Substitutions in a minibinder for the valyl-tRNA synthetase modifier

Target, the valyl-tRNA synthetase modifier: MQKIALVLSLLLISGANASGDNMEESLKIAKSFCSTNAECIDILSLQLDGAYEDGVRASKSKSEWNVLINRKTKQLNNLCDKAPNTEICFDYRNRLLEQYMRGLTN

Starting design, a 93-residue minibinder: SNKFELLKVRVDNEKGRISITIKIMPGYLDTIEEIIEEKFGKPLEIEYEDDKTAILYFYDEDEDEEIDNSDDFSEEEKELISTFLNEDFSPLQ

In silico complex, binder last:
């Protein structure tokens, strides 16, 4: 179904202002949750960068962004089901949504 | 974006709303509502904290929308995230 999104991952371009810096931002965010735990950092940074790329792909949809953001929020509803500290997990979910929106607005 | 900067996103489960906080870049205050409507759709409410910051409110609706059954994360990934995001590492820095 999402055949258009694959093509536009190429927008990471030579000399572009919007850049591959999203992985660096994703690492920074991951470290704020994981401190020095390398496995945590690796997993969360990839999830955050994936959310950004999901946003880039979704930016080619005809849907309004509030619809897309609401849909993404529903896809994340179960993320924190097993978390003993839901406040921290909801903060991470919020950061995933923020990365998705950065991709939408790329 | 040159026109606004995303600061935070919050889900308010009690009110069924999503709030999006943006920083309005210099020179765009007079046009920001047009930019918001073009990019996000029409919000329920826009709250200005000052001439540089706005909070946009949208519904978090579950009703009658088609739900995409695909989950972005495997059960294993969710479990690892829950293990990492517990009481042990964030609040005690």
């Amino acid at each position: 179904m999402q055949k258009i999104a694959l093509v536009l991952s190429l927008l990471l371009i030579s000399g572009a202002n919007a850049s591959g810096d999203n992985m660096e931002e994703s690492l920074k965010i991951a470290k704020s949750f994981c401190s020095t735990n390398a496995e945590c950092i690796d997993i969360l940074s990839l999830q955050l960068d994936g959310a950004y790329e999901d946003g880039v792909r979704a930016s080619k949809s005809k849907s309004e962004w509030n619809v897309l953001i609401n849909r993404k929020t529903k896809q994340l509803n179960n993320l924190c089901d097993k978390a003993p500290n839901t406040e921290i997990c909801f903060d991470y979910r919020n950061r995933l949504l923020e990365q998705y929106m950065r991709g939408l607005t790329n | 974006s040159n026109k606004f900067e995303l600061l935070k996103v919050r889900v308010d489960n009690e009110k069924g709303r999503i709030s999006i906080t943006i920083k309005i870049m210099p020179g765009y205050l007079d046009t920001i509502e047009e930019i918001i409507e073009e990019k996000f759709g029409k919000p329920l409410e826009i709250e200005y904290e000052d001439d540089k910051t706005a909070i946009l409110y949208f519904y978090d609706e579950d009703e009658d929308e088609e739900i995409d059954n695909s989950d972005d994360f495997s059960e294993e990934e969710k479990e690892l995230i829950s293990t990492f995001l517990n009481e042990d590492f964030s609040p005690l820095q």

The site is mostly helical. The binder's strands and the end of its first helix face target residues W65, I69, L97 and M101, while a binder loop and the third helix lie across target F33, I43, L79 and Y92. Every structure and binding effect here is computed, and only experiments could confirm them.

Each round makes a substitution in the binder and compares the result with the current lead, the best design up to that point.

Round 1. Binder I20, on the second strand, rests against target M101. Would the I20Y variant bind more weakly than the starting design, or more strongly?

Prediction: More weakly, most likely, so I20 stays. The variant cannot be placed reliably on the target, leaving no new contacts to read. Tyrosine may be too bulky or too polar for this spot.

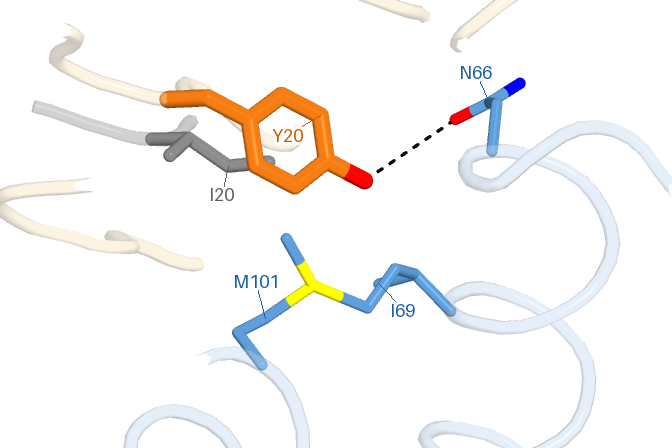
I20Y near target N66, I69 and M101, with the old side chain gray, the new one orange and target residues blue. Throughout, dashed lines are the polar contacts of just the one model drawn; the description keeps to bonds found in a majority of the models.

Round 2. Binder D60, in a loop, only grazes target N70 and T73. How does D60K affect recognition of the target?

Prediction: Recognition improves greatly, and this variant becomes the current lead. K60 itself just brushes target N70, T73 and N77, but binder I18 and E61 now lean on target N70, and binder Y59 gains a backbone hydrogen bond to it. A positive charge may ease repulsion within this very acidic binder loop and help its neighbours settle.

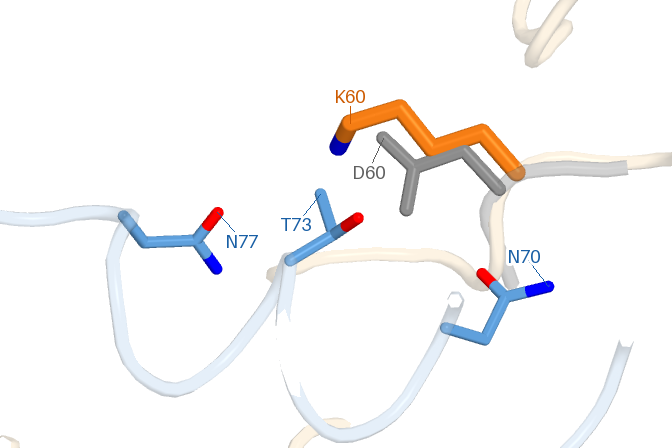
D60K beside target N70, T73 and N77.

Round 3. Binder F58, on the fourth strand, lies against target N66. Does F58T strengthen or weaken the complex?

Prediction: It weakens it, and F58 is kept. T58 hydrogen-bonds to target N66, but binder I18 loses touch with target I69 and N70, among other shifts. The new bond probably cannot replace the packing that the ring supports.

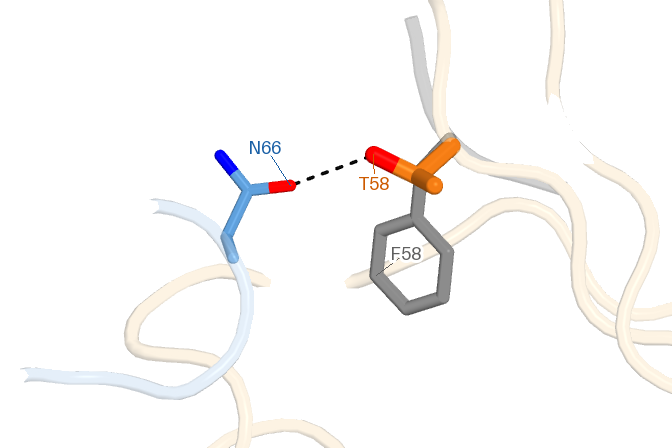
F58T next to target N66.

Round 4. Binder E45, on the third strand, has no lasting contact with the target. Would the E45K variant bind more weakly than the current lead, or more strongly?

Prediction: Probably neither; the two are roughly equal, and E45 stays. K45 also finds no steady partner, which may be why reversing the charge matters so little. Elsewhere, binder S82 slips off target A83.

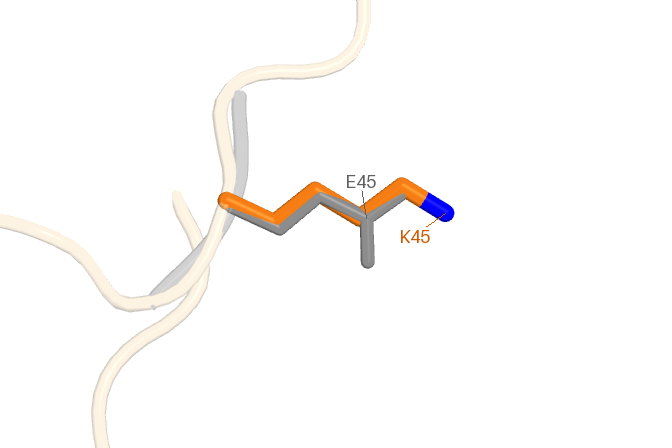
E45K, with no target residue near enough to show.

Round 5. Binder F73, in a loop, nestles among target Q47, L76, L79 and L96. Could you explain the effect of F73Y on recognition?

Prediction: Recognition looks essentially the same, and the current lead stands. Y73 meets the same residues, suggesting that the ring does the work against these leucines and the added hydroxyl is tolerated.

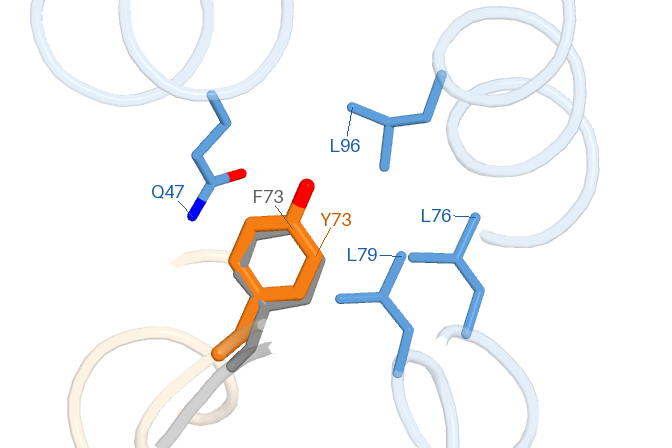
F73Y among target Q47, L76, L79 and L96.

Round 6. Binder K39, in the first helix, lies along target W65, and their backbones share a hydrogen bond. Does K39I strengthen or weaken the complex?

Prediction: It weakens it, so K39 remains. I39 only skims target W65 and T105. Binder I20 and F40 gain contacts with target W65, but binder F4 loses it, and F40 loses its backbone-to-backbone bond with target N66. Lysine's long, flexible chain may fit along the tryptophan better than branched isoleucine does.

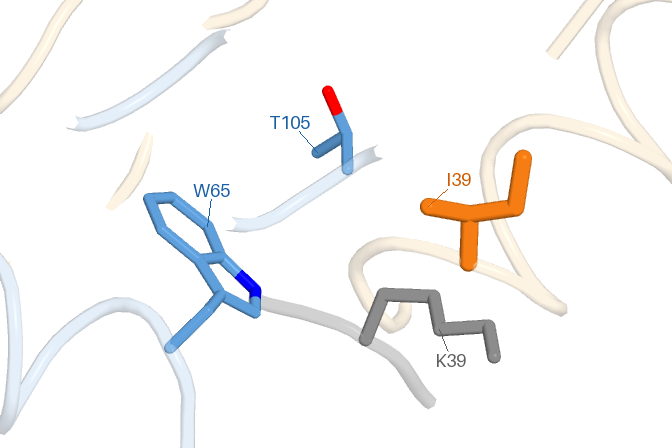
K39I beside target W65 and T105.

Round 7. Binder I18, on the second strand, presses on target I69 and N70. Would the I18M variant bind more weakly than the current lead, or more strongly?

Prediction: Far more weakly, most likely, and I18 is retained. No dependable bound arrangement emerges. Both residues are hydrophobic, so shape is the likely issue: isoleucine is compact and suits a strand, whereas methionine is longer and more flexible.

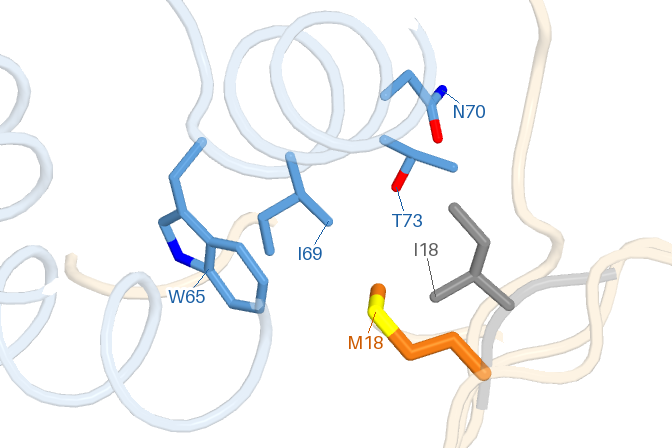
I18M with target W65, I69, N70 and T73.

Round 8. Binder E63, in the acidic loop, touches target N77. What does E63Q do to recognition of the target?

Prediction: Recognition suffers badly, so E63 stays. Q63 leaves target N77 and makes only a glancing contact with target N70, while binder S82 loses target A83. The charge may help position the loop, though these small contact changes do not explain so large a drop.

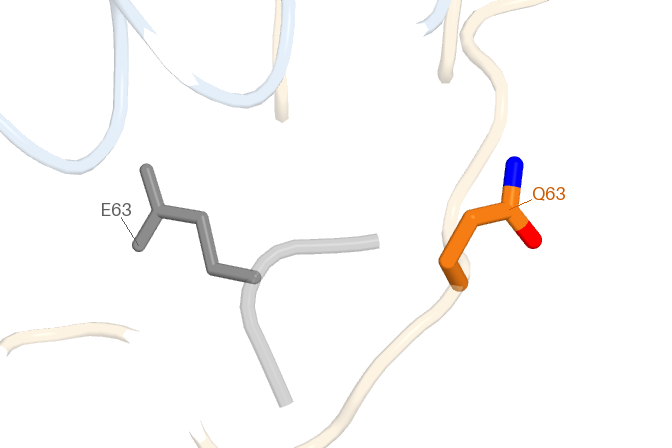
E63Q, with the old binder laid onto the new pose and no target residue close enough to draw.

Round 9. Binder L6, on the first strand, contacts target E98, M101 and R102. Does L6V strengthen or weaken the complex?

Prediction: It strengthens it, and the current lead now carries D60K+L6V. Of those partners V6 keeps only M101, while binder V11 gains a contact with target R93. Valine is smaller and favors strands, so it may let this strand seat more comfortably.

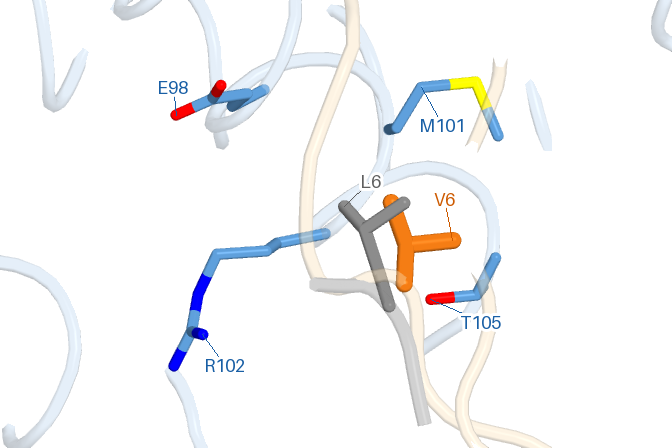
L6V near target E98, M101, R102 and T105.

Round 10. Binder S82, in the third helix, sits against target K82. Would the S82A variant bind more weakly than the current lead, or more strongly?

Prediction: Probably neither, and S82 is kept. A82 touches target K82 and A83, and binder K78 reaches target L79. The serine hydroxyl appears dispensable, with either small residue fitting.

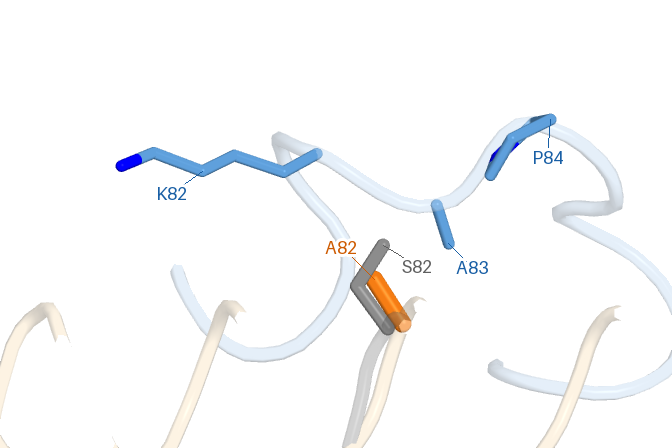
S82A beside target K82, A83 and P84.

Round 11. Binder D72, in a loop, forms a salt bridge with target K72 and touches target Q75, but lies near the like charge of target D54. How does D72S affect recognition?

Prediction: Recognition looks about the same, so D72 remains. S72 keeps just a faint contact with target Q75, and binder I81 picks up target L79. Losing an attraction and a repulsion together may leave the balance unchanged.

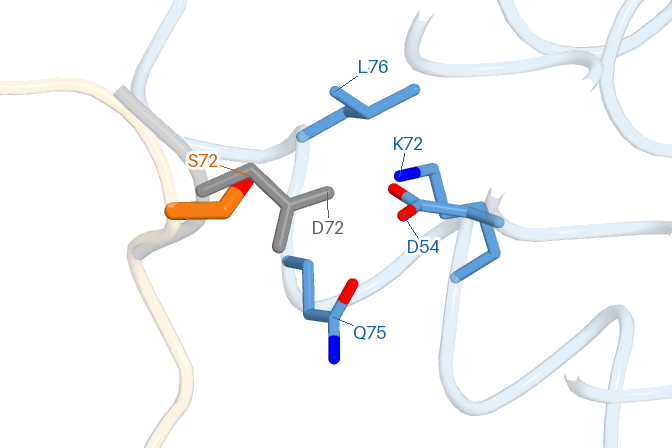
D72S with target D54, K72, Q75 and L76.

Round 12. In the current lead, binder I20 rests on target I69 and M101. Does I20K strengthen or weaken the complex?

Prediction: It weakens it severely, and I20 stays. As with tyrosine here, the variant has no trustworthy placement on the target. Burying a charge against these nonpolar side chains is probably costly.

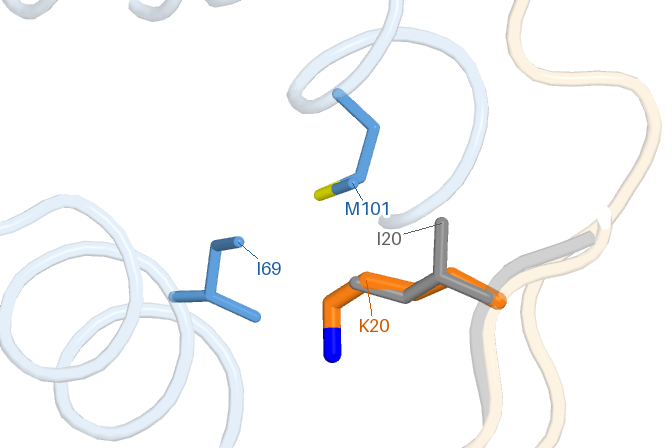
I20K next to target I69 and M101.

Round 13. Binder F89, in the loop after the third helix, leans on target C34. Would the F89N variant bind more weakly than the current lead, or more strongly?

Prediction: They come out roughly equal, and F89 is retained. N89 lightly brushes target F33, C34, S35 and N37, and binder K78 gains target L79. The ring seems to add little at this end of the interface.

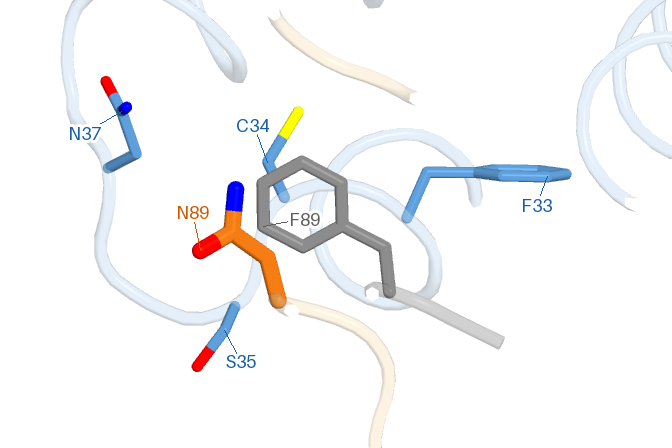
F89N near target F33, C34, S35 and N37.

Round 14. Binder V11, on the first strand, lies against target R93. Could you explain the effect of V11S on recognition?

Prediction: Recognition suffers, so V11 stays. S11 trades that contact for a backbone hydrogen bond with target N94, which binder R10 now touches too, and binder E63 loses target N77. Serine probably offers too little nonpolar surface and less support for the strand.

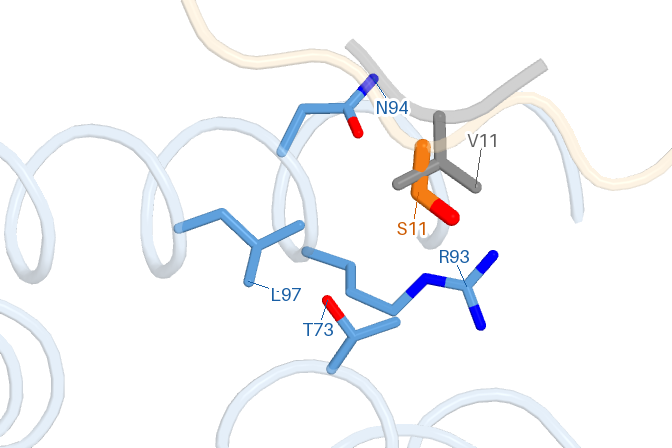
V11S with target T73, R93, N94 and L97.

Round 15. Binder E79, in the third helix, makes a salt bridge with target K82. Does E79Y strengthen or weaken the complex?

Prediction: It does neither, and the current lead is unchanged. Y79 has no stable target partner, and binder D72 parts from target Q75. The bridge seems to be worth little, as is common for charge pairs exposed to water.

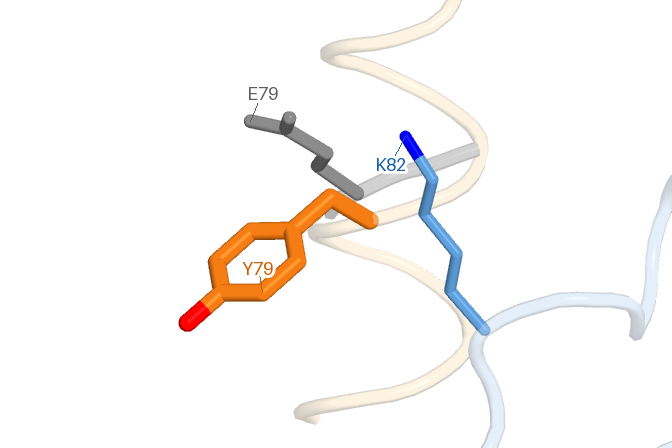
E79Y beside target K82.

Round 16. Binder K60, in the acidic loop, is in only slight contact with target N70 and T73. Would the K60I variant bind more weakly than the current lead, or more strongly?

Prediction: More weakly, most likely, so K60 is kept. I60 grazes target N70, while binder I18 loses that residue, binder E61 loses its salt bridge to target K74, and binder E63 leaves target N77. Since lysine outranks both aspartate and isoleucine, its positive charge may itself help organise the loop.

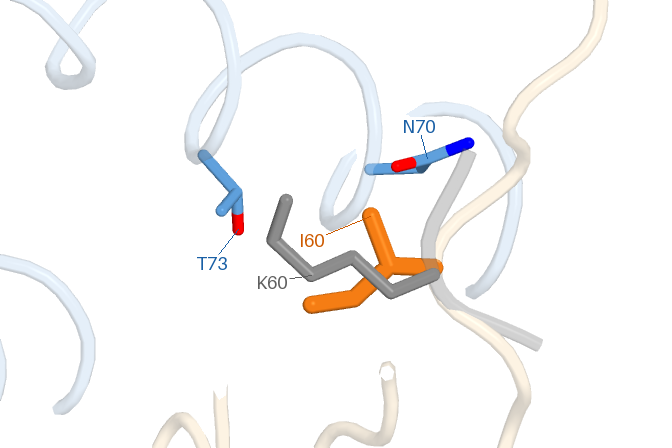
K60I near target N70 and T73.

Round 17. With L6V now in place, binder F73 still sits among target Q47, L76, L79 and L96. What does F73Y do to recognition in this setting?

Prediction: Recognition again looks essentially the same, and F73 stays. Y73 misses target L96 this time but holds the other contacts, so either ring appears to serve.

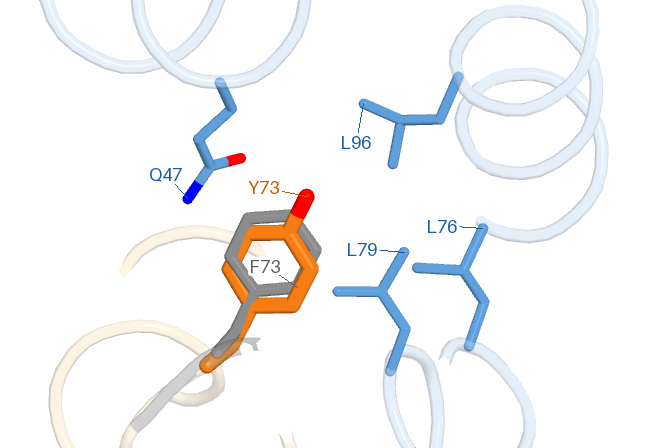
F73Y with target Q47, L76, L79 and L96.

The best design overall is D60K+L6V. It is predicted to bind far better than the starting design, and its interface is modelled with confidence.

Its sequence: SNKFEVLKVRVDNEKGRISITIKIMPGYLDTIEEIIEEKFGKPLEIEYEDDKTAILYFYKEDEDEEIDNSDDFSEEEKELISTFLNEDFSPLQ

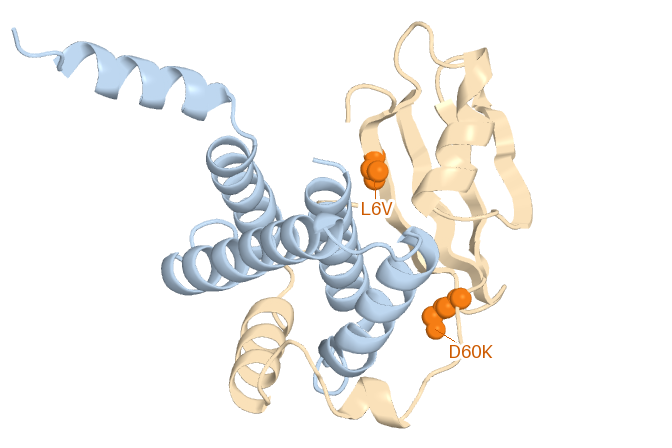
The whole final complex, with the target pale blue, the binder pale orange and the side chains changed by D60K+L6V as orange spheres.

What does this target want from a binder? The predictions favor compact, branched hydrophobic residues on the first two strands: binder V6 against target M101, V11 against target R93, I18 against target I69 and N70, and I20 against target I69 and M101. Nearby, they favor a ring at binder position 58 against target N66, and the long chain of binder K39 along target W65. In the binder's acidic loop they prefer E63, which reaches target N77, and K60, which seems to act through its neighbours.

On the other part of the site, either phenylalanine or tyrosine at binder position 73 covers the target's leucines. Binder I81, F84 and L85 supply further modelled packing, though they are not varied here. Binder positions 45, 72, 79, 82 and 89 accept the substitutions tried with little predicted effect.

The predictions argue most strongly against lysine at binder position 20, methionine at 18 and glutamine at 63. They also disfavor tyrosine at 20, small polar residues in place of V11 or F58, and isoleucine in place of K39 or K60.